The target was glutathione synthase from Chryseobacterium, or possibly a single domain of it. The binding site centred on a beta strand and the residues flanking it, with neighbouring strands and a short helical stretch contributing further side chains.

Target sequence: MLSKNFTKAEFVLNNENQYQLEYGKDEIGEGSNLTIERKKENGEFETVQANITRLNDRIFIKWSEPFDGRLIFEN

Starting design, a helical minibinder of 77 residues: SEIRRLLRTMRQIIQLLRQALAAARAGLPGLTERQFRYYREGLEEFKRAAAEEGDDSEEVRSAIREVEELLRELAAQ

In silico complex, binder last:
Amino acid sequence: MLSKNFTKAEFVLNNENQYQLEYGKDEIGEGSNLTIERKKENGEFETVQANITRLNDRIFIKWSEPFDGRLIFEN
Amino acid sequence: SEIRRLLRTMRQIIQLLRQALAAARAGLPGLTERQFRYYREGLEEFKRAAAEEGDDSEEVRSAIREVEELLRELAAQ
């Protein structure tokens, strides 16, 4: 299990009015076992059911708001 | 570094802004007011991060310049 942290500043508001993160499959693998966690104010992580879409070699993680968190993945 | 990670975000914003401008020129909806505010705020945050790290590289300057130009062109639509 590998992890990669992200911050709310990395989200981009897309044309569907959703906040998205974008990663390459060369960074996080195929994304088949990807877990998205939001960092709470107490420092603990909680799983969020983000919308994950794939296009070519890119993986998009979409949510209703930006947040600090991490993704958990396997290569 | 934070500015290097934010460069990735700025490049994604540039791509989205270019798509929005092409749509607007074709008579389709461009940016929403929410998107304008979000991208403007994101640009200011990027500028602040660059100043804090003392990053005056051409990559940083070029990204700022391009976002500013695209936002200006979209606002004129």

All structures and effects on binding were computational predictions, not measurements.

In the starting model, binder helix 1 lay against target A9, E10 and V12 and reached the acidic E22 and E27. Helix 2 covered target F11 to N15, along with N17 and Y19. Each design was made from, and compared with, the best one so far, termed the incumbent. Edits always refer to the binder.

## Design 1: Y38H

Binder Y38, on helix 2, hydrogen-bonded to the backbone of target F11 and packed against target F11, V12, L13 and Y19. Histidine left predicted binding about the same and was not adopted. In a shifted pose, it kept the backbone bond and rested on target Y19 and P66, suggesting that another polar ring could serve here.

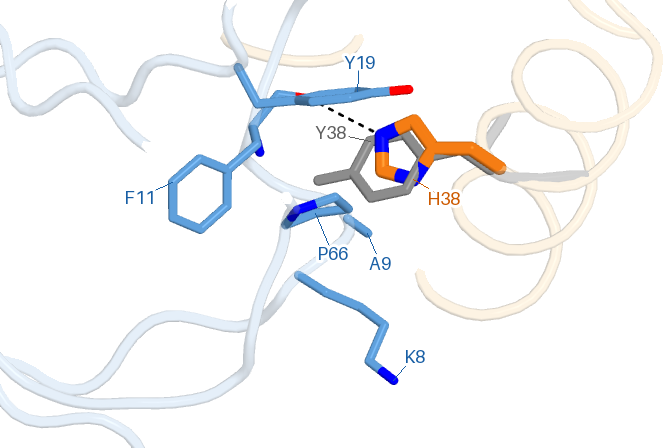
Y38H near target F11, Y19 and P66, with the old binder laid onto the new pose, the old side chain gray, the new one orange and target residues blue. Dashes in these pictures mark polar contacts in a single prediction; some don't hold up in repeat predictions, and the text doesn't count them.

## Design 2: R5W

On helix 1, binder R5 lay against target E10 and formed a salt bridge with it. Tryptophan was predicted to impair binding. No reliable pose emerged, but a bulky neutral ring was presumably a poor partner for the carboxylate.

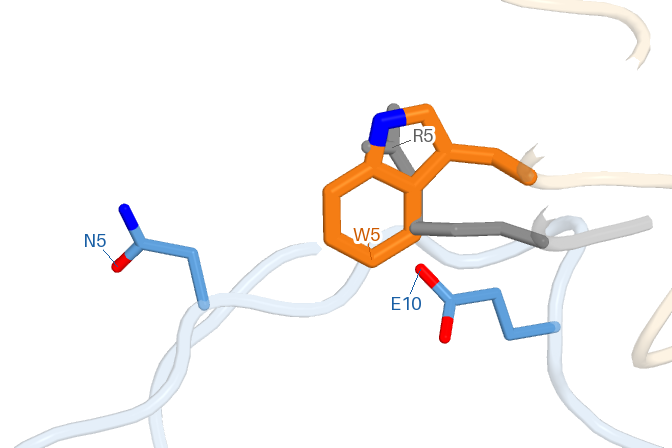
R5W beside target N5 and E10.

## Design 3: I13F/Q19N/Q35H

On helix 1, binder I13 contacted target V12, and Q19 grazed target N15. On helix 2, Q35 packed against target L13 and hydrogen-bonded to target N15 and the N14 backbone. The combination underperformed in silico. Its placement was uncertain, and no single edit could be blamed.

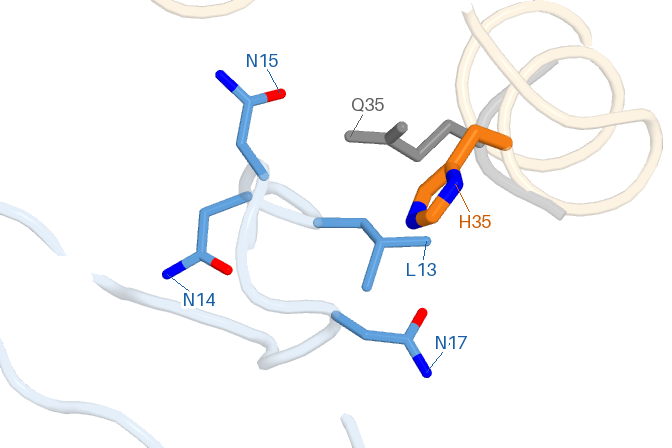
Q35H laid onto the earlier pose, with target L13, N14, N15 and N17.

## Design 4: Q12E

Binder Q12, on helix 1, rested against target V12 and E22. Glutamate brought a predicted loss. The complex could not be modelled confidently, although repulsion from target E22 was a plausible cause, since the edit added negative charge with little change in shape.

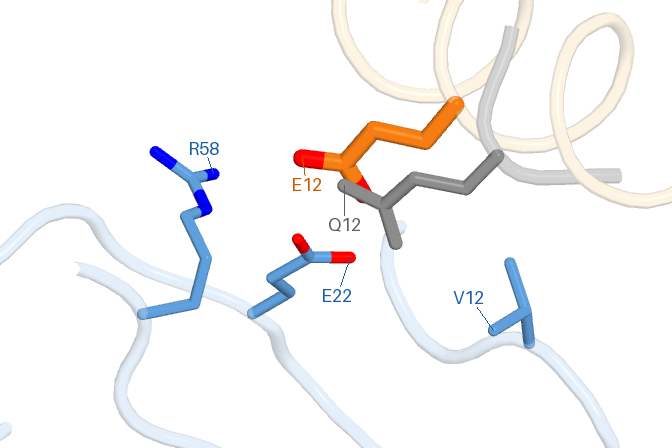
Q12E with target V12, E22 and R58.

## Design 5: R34A

Binder R34, on helix 2, lay on target L13 and hydrogen-bonded to target N17 and Y19. Alanine came out level in the prediction, so the incumbent stood. The short side chain only brushed target L13, implying that the arginine's contacts offered little net benefit.

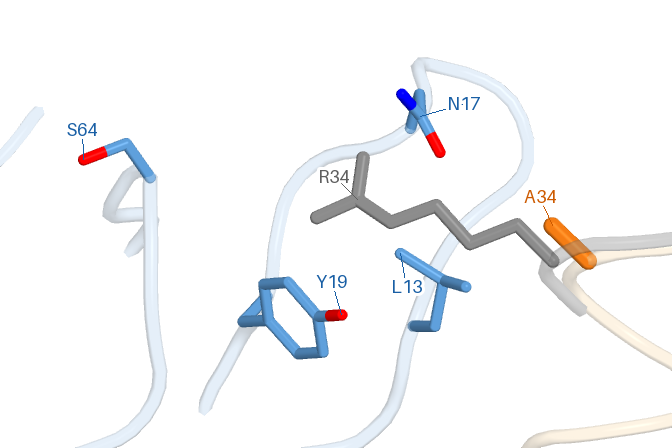
R34A with target L13, N17 and Y19.

## Design 6: L6F/I13V/E45D

Binder L6 and I13, on helix 1, packed against target A9 and V12 respectively, while E45 on helix 2 just reached target A9. Together the edits were predicted to diminish binding. Resizing the hydrophobic side chains may have spoiled their fit, but there was no dependable pose to confirm this.

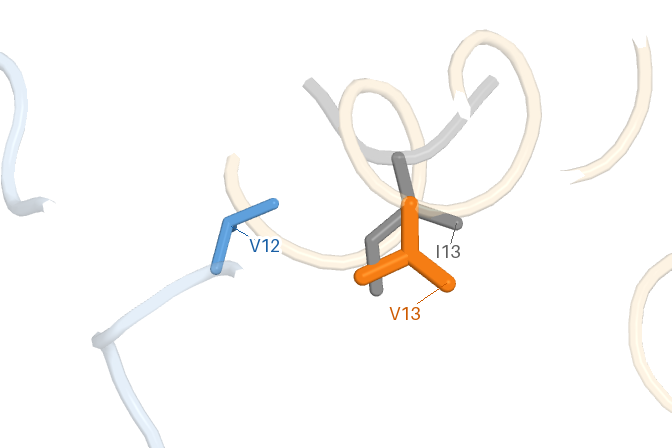
I13V beside target V12.

## Design 7: R8H

Binder R8, on helix 1, formed a salt bridge with target E27 and hydrogen-bonded to the target E22 backbone, close to the like-charged target R58. Histidine came out behind in the prediction. The pose was unresolved, but a shorter, mostly neutral residue probably suited these acidic neighbours less well.

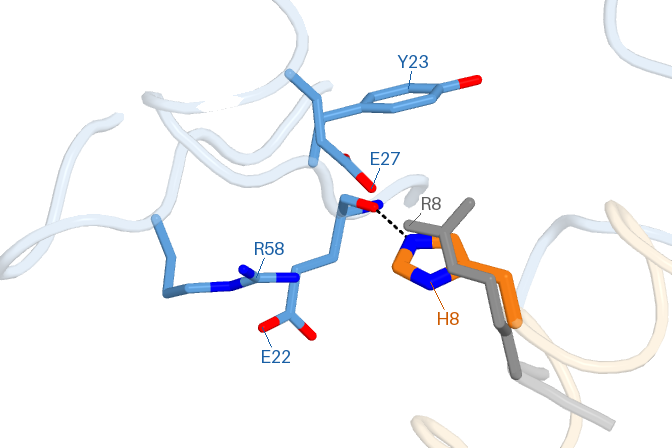
R8H with target E22, Y23, E27 and R58.

## Design 8: R8K/T9W/R34N

Binder T9, on helix 1, packed against target E10 and bonded to its backbone. R8 engaged target E22 and E27, and R34 met target L13, N17 and Y19. Predicted binding was essentially unchanged, and the starting design remained the incumbent. K8 had no stable partner, N34 kept a bond to target N17, and W9 lay on target A9 and E10 while bonding to the backbone of target A9 and F11. Gains and losses may have cancelled.

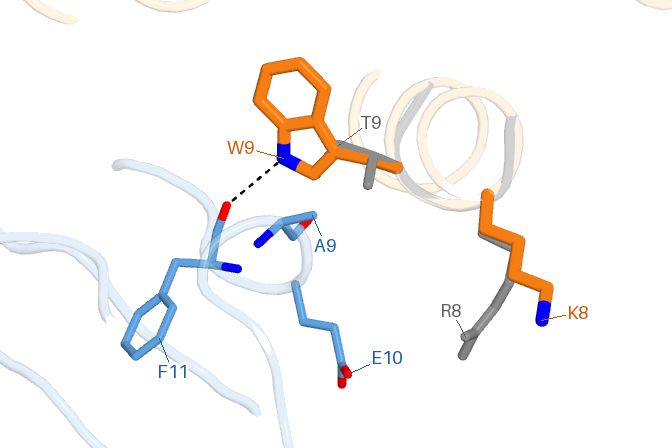
T9W and R8K with target A9, E10 and F11, the old binder laid onto the new pose.

## Design 9: T9S

This edit removed a methyl group from binder T9, which touched target E10 and bonded to its backbone. It was predicted to improve binding, and the design became the incumbent. Serine kept those contacts, while binder L6 gained packing against target E10, R8 met target Y23, and Q12 hydrogen-bonded to target Q20. Shedding the methyl while retaining the hydroxyl may have let helix 1 settle more favourably.

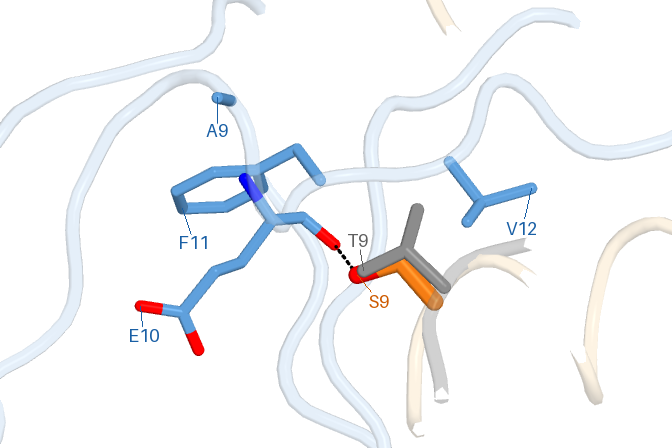
T9S with target A9, E10, F11 and V12.

## Design 10: I3A/R34K/G42Q

Neither binder I3 on helix 1 nor G42 on helix 2 had a lasting target contact, whereas R34 lay on target L13 and bonded to target N17 and Y19. The result was a large predicted gain, and all three edits were carried forward. Q42 hydrogen-bonded to the backbone of target A9 and F11 and packed against target V12. K34 retained target L13 and N17, and A3 remained out of contact. The glutamine amide, able to both donate and accept hydrogen bonds, offered a plausible explanation, although its contribution was not isolated.

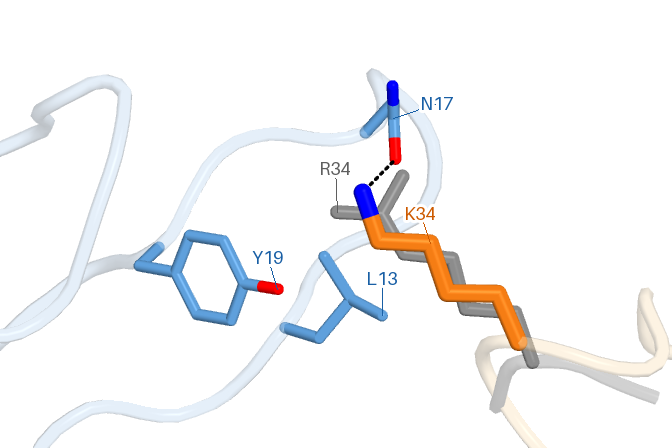
R34K with target L13, N17 and Y19.

## Design 11: Q15R/K34Q/A51K

Binder Q15 on helix 1 and A51 on helix 2 lacked consistent partners, while K34 contacted target L13 and N17. The design matched the incumbent in silico and was not kept. R15 formed a salt bridge with target E22, as R8 did with target E10. Q34 lay on target L13 and bonded to target Y19, and K51 stayed unengaged. Added salt bridges thus did not guarantee a predicted gain.

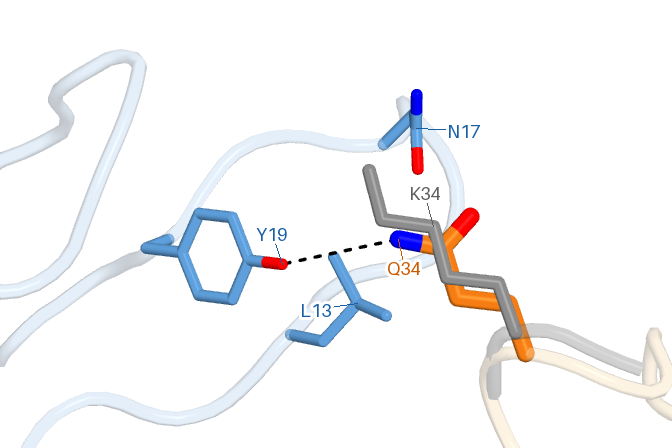
K34Q with target L13, N17 and Y19.

## Design 12: R8E

This edit reversed the charge of binder R8, the salt-bridge partner of target E27. It was predicted to impair binding. E8 made no persistent contact. Since histidine had also fallen behind, while lysine was tolerated alongside other edits, positive charge may have mattered more than the particular bridge.

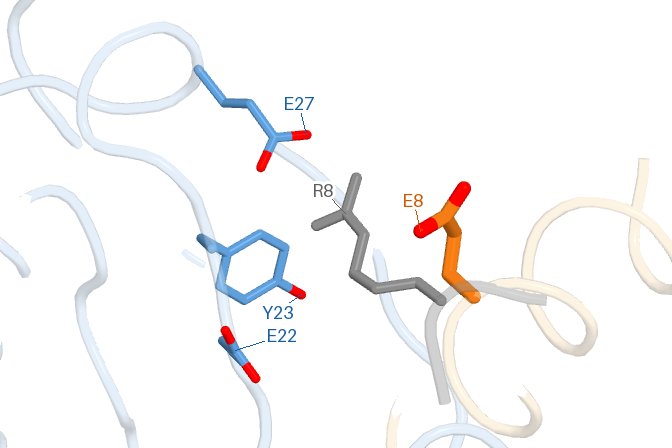
R8E with target E22, Y23 and E27.

## Design 13: Q12V

In the incumbent, binder Q12 packed against target V12 and E22 and hydrogen-bonded to target Q20. Valine produced a large predicted loss. The binder could not be placed reliably, and the short, branched side chain presumably lacked both the reach and the polarity of glutamine.

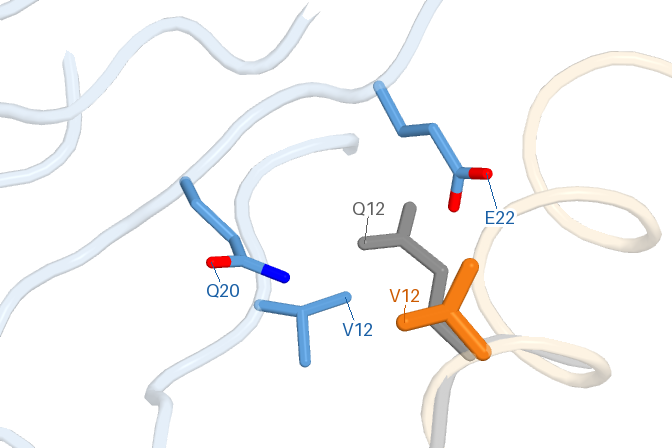
Q12V laid onto the earlier pose, with target V12, Q20 and E22.

## Design 14: L6F/S9A/K34R

Binder L6 lay on target A9 and E10, S9 bonded to the target E10 backbone, and K34 met target L13 and N17. The design came out far behind in the prediction. F6 lost its hold and A9 of the binder merely grazed target V12, although R34 bonded to target N17 and Y19. Some contacts formed elsewhere, but Q35 lost target L13 and N15, and Q42 lost its bond to target A9. Because position 34 had tolerated varied residues, the helix 1 edits were the likelier cause.

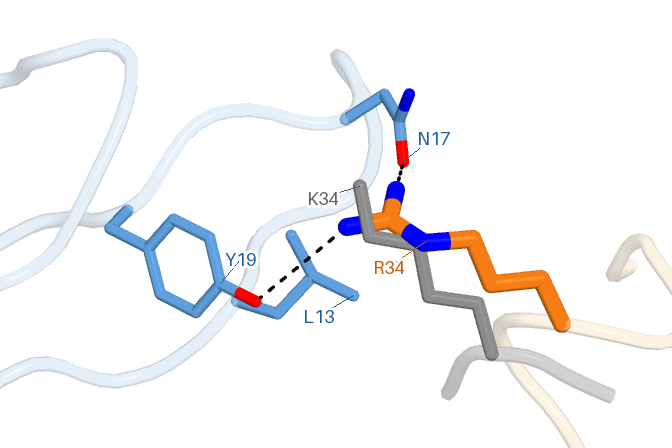
K34R with target L13, N17 and Y19.

## Design 15: S9L

Leucine replaced binder S9, which hydrogen-bonded to the target E10 backbone. The edit was predicted to diminish binding sharply, and no trustworthy pose was obtained. Size alone seemed an insufficient reason, given the earlier tolerance of tryptophan in combination. Serine, threonine and tryptophan had all bonded to the target backbone, which a leucine side chain cannot do.

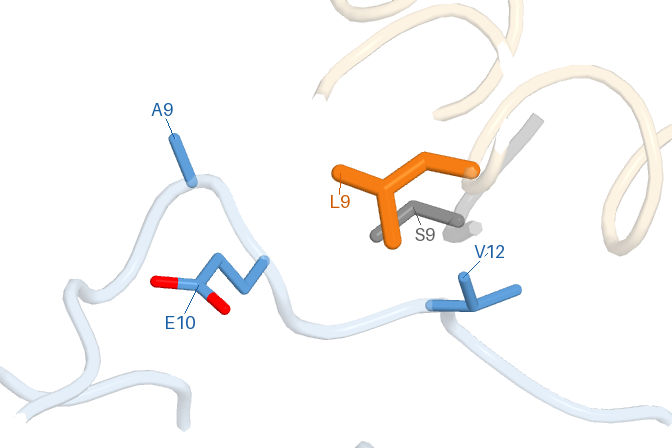
S9L with target A9, E10 and V12.

## Design 16: Q12M/I13R/Y38F

Binder Q12 engaged target V12, Q20 and E22, and I13 also touched target V12. Y38 bonded to the target F11 backbone and lay against target V12, L13 and Y19. The design underperformed greatly in silico, with no well-defined pose. Removing the amide, removing the hydroxyl or placing a charge beside target V12 could each have contributed.

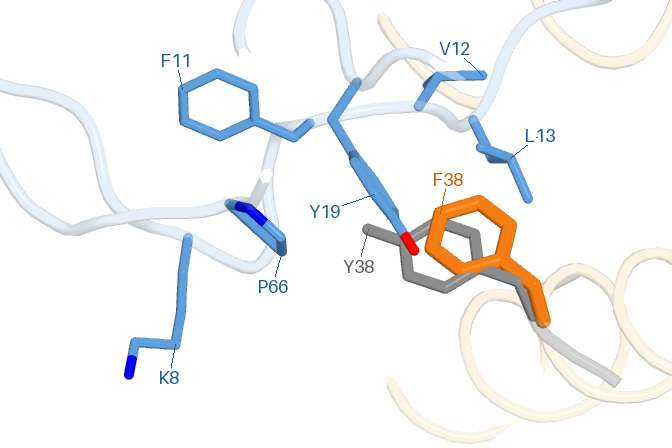
Y38F laid onto the earlier pose, with target F11, V12, L13 and Y19.

## Design 17: Q12L/L16I/Q42G

Binder Q12 bonded to target Q20 and Q42 to the backbone of target A9 and F11, and both touched target V12. L16, on helix 1, skimmed target V12 to N15. The edits gave a predicted loss. L12 packed against target V12 and Q20 without a hydrogen bond, I16 remained marginal, and G42 made no stable contact. The loss of the glutamines' bonds was a likely reason, though their effects could not be separated.

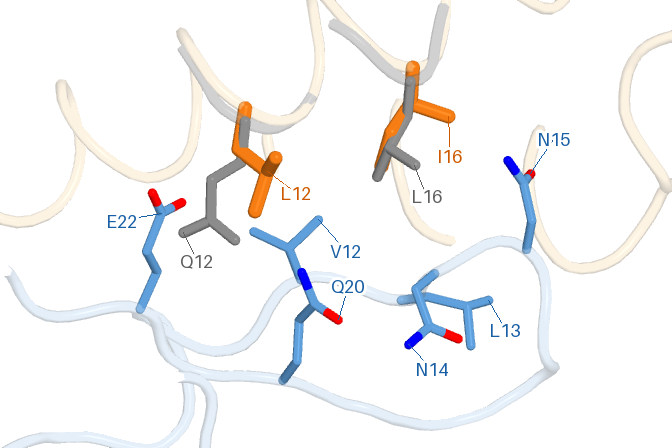
Q12L and L16I with target V12 to N15, Q20 and E22.

## Design 18: E2L

Binder E2, at the start of helix 1, had no regular contact with the target. Leucine was predicted to boost binding and was retained. It only brushed target T7, so the contacts did not explain the gain.

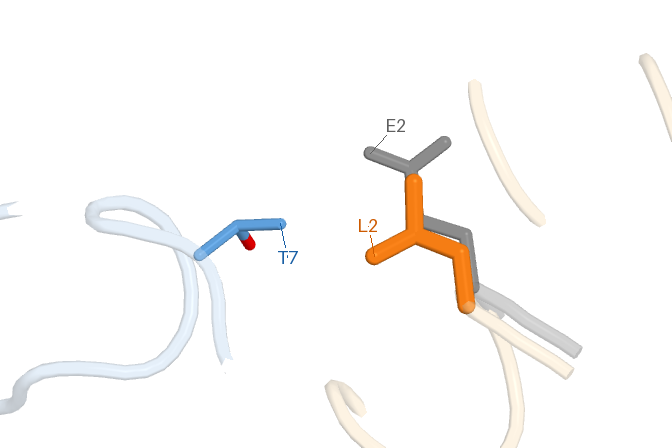
E2L beside target T7.

## Design 19: Y39V

Binder Y39, on helix 2, packed against target L13 and hydrogen-bonded to its backbone. Valine was predicted to impair binding severely. The pose was uncertain, but the loss of tyrosine's long ring and hydroxyl probably removed an anchor on the strand.

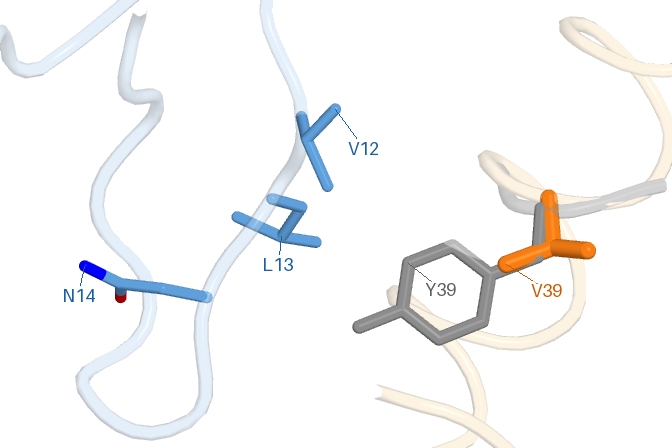
Y39V with target V12, L13 and N14.

## The final design and the target's preferences

Design 18 was the best overall. It carried E2L/I3A/T9S/R34K/G42Q, had a confidently modelled interface and far outperformed the starting design in silico.

Final sequence: SLARRLLRSMRQIIQLLRQALAAARAGLPGLTEKQFRYYREQLEEFKRAAAEEGDDSEEVRSAIREVEELLRELAAQ

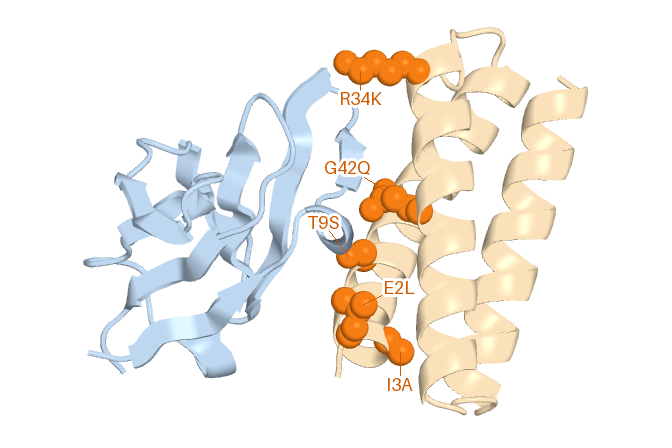
The final complex, with the target pale blue, the binder pale orange and side chains that differ from the start shown as orange spheres.

The predictions favoured a binder that hydrogen-bonded to the target backbone from A9 to L13 while packing around target V12 and L13. Binder S9, Y38, Y39 and Q42 supplied those bonds. Serine was preferred at position 9 and tyrosine at 39, while position 38 accepted either tyrosine or histidine. Glutamine was favoured at 12, beside target Q20 and E22, and apparently at 42, although that position changed only alongside others. The same caveat applied to the hydrophobic binder residues L6 and I13 and to the polar Q35.

Around this core, the predictions favoured positive charge at binder positions 5 and 8, facing target E10 and E27, and leucine over glutamate at 2, while position 34 was permissive. They disfavoured acidic residues at 8 or 12, tryptophan at 5, and aliphatic replacements for the hydrogen-bonding side chains at 9, 12 and 39.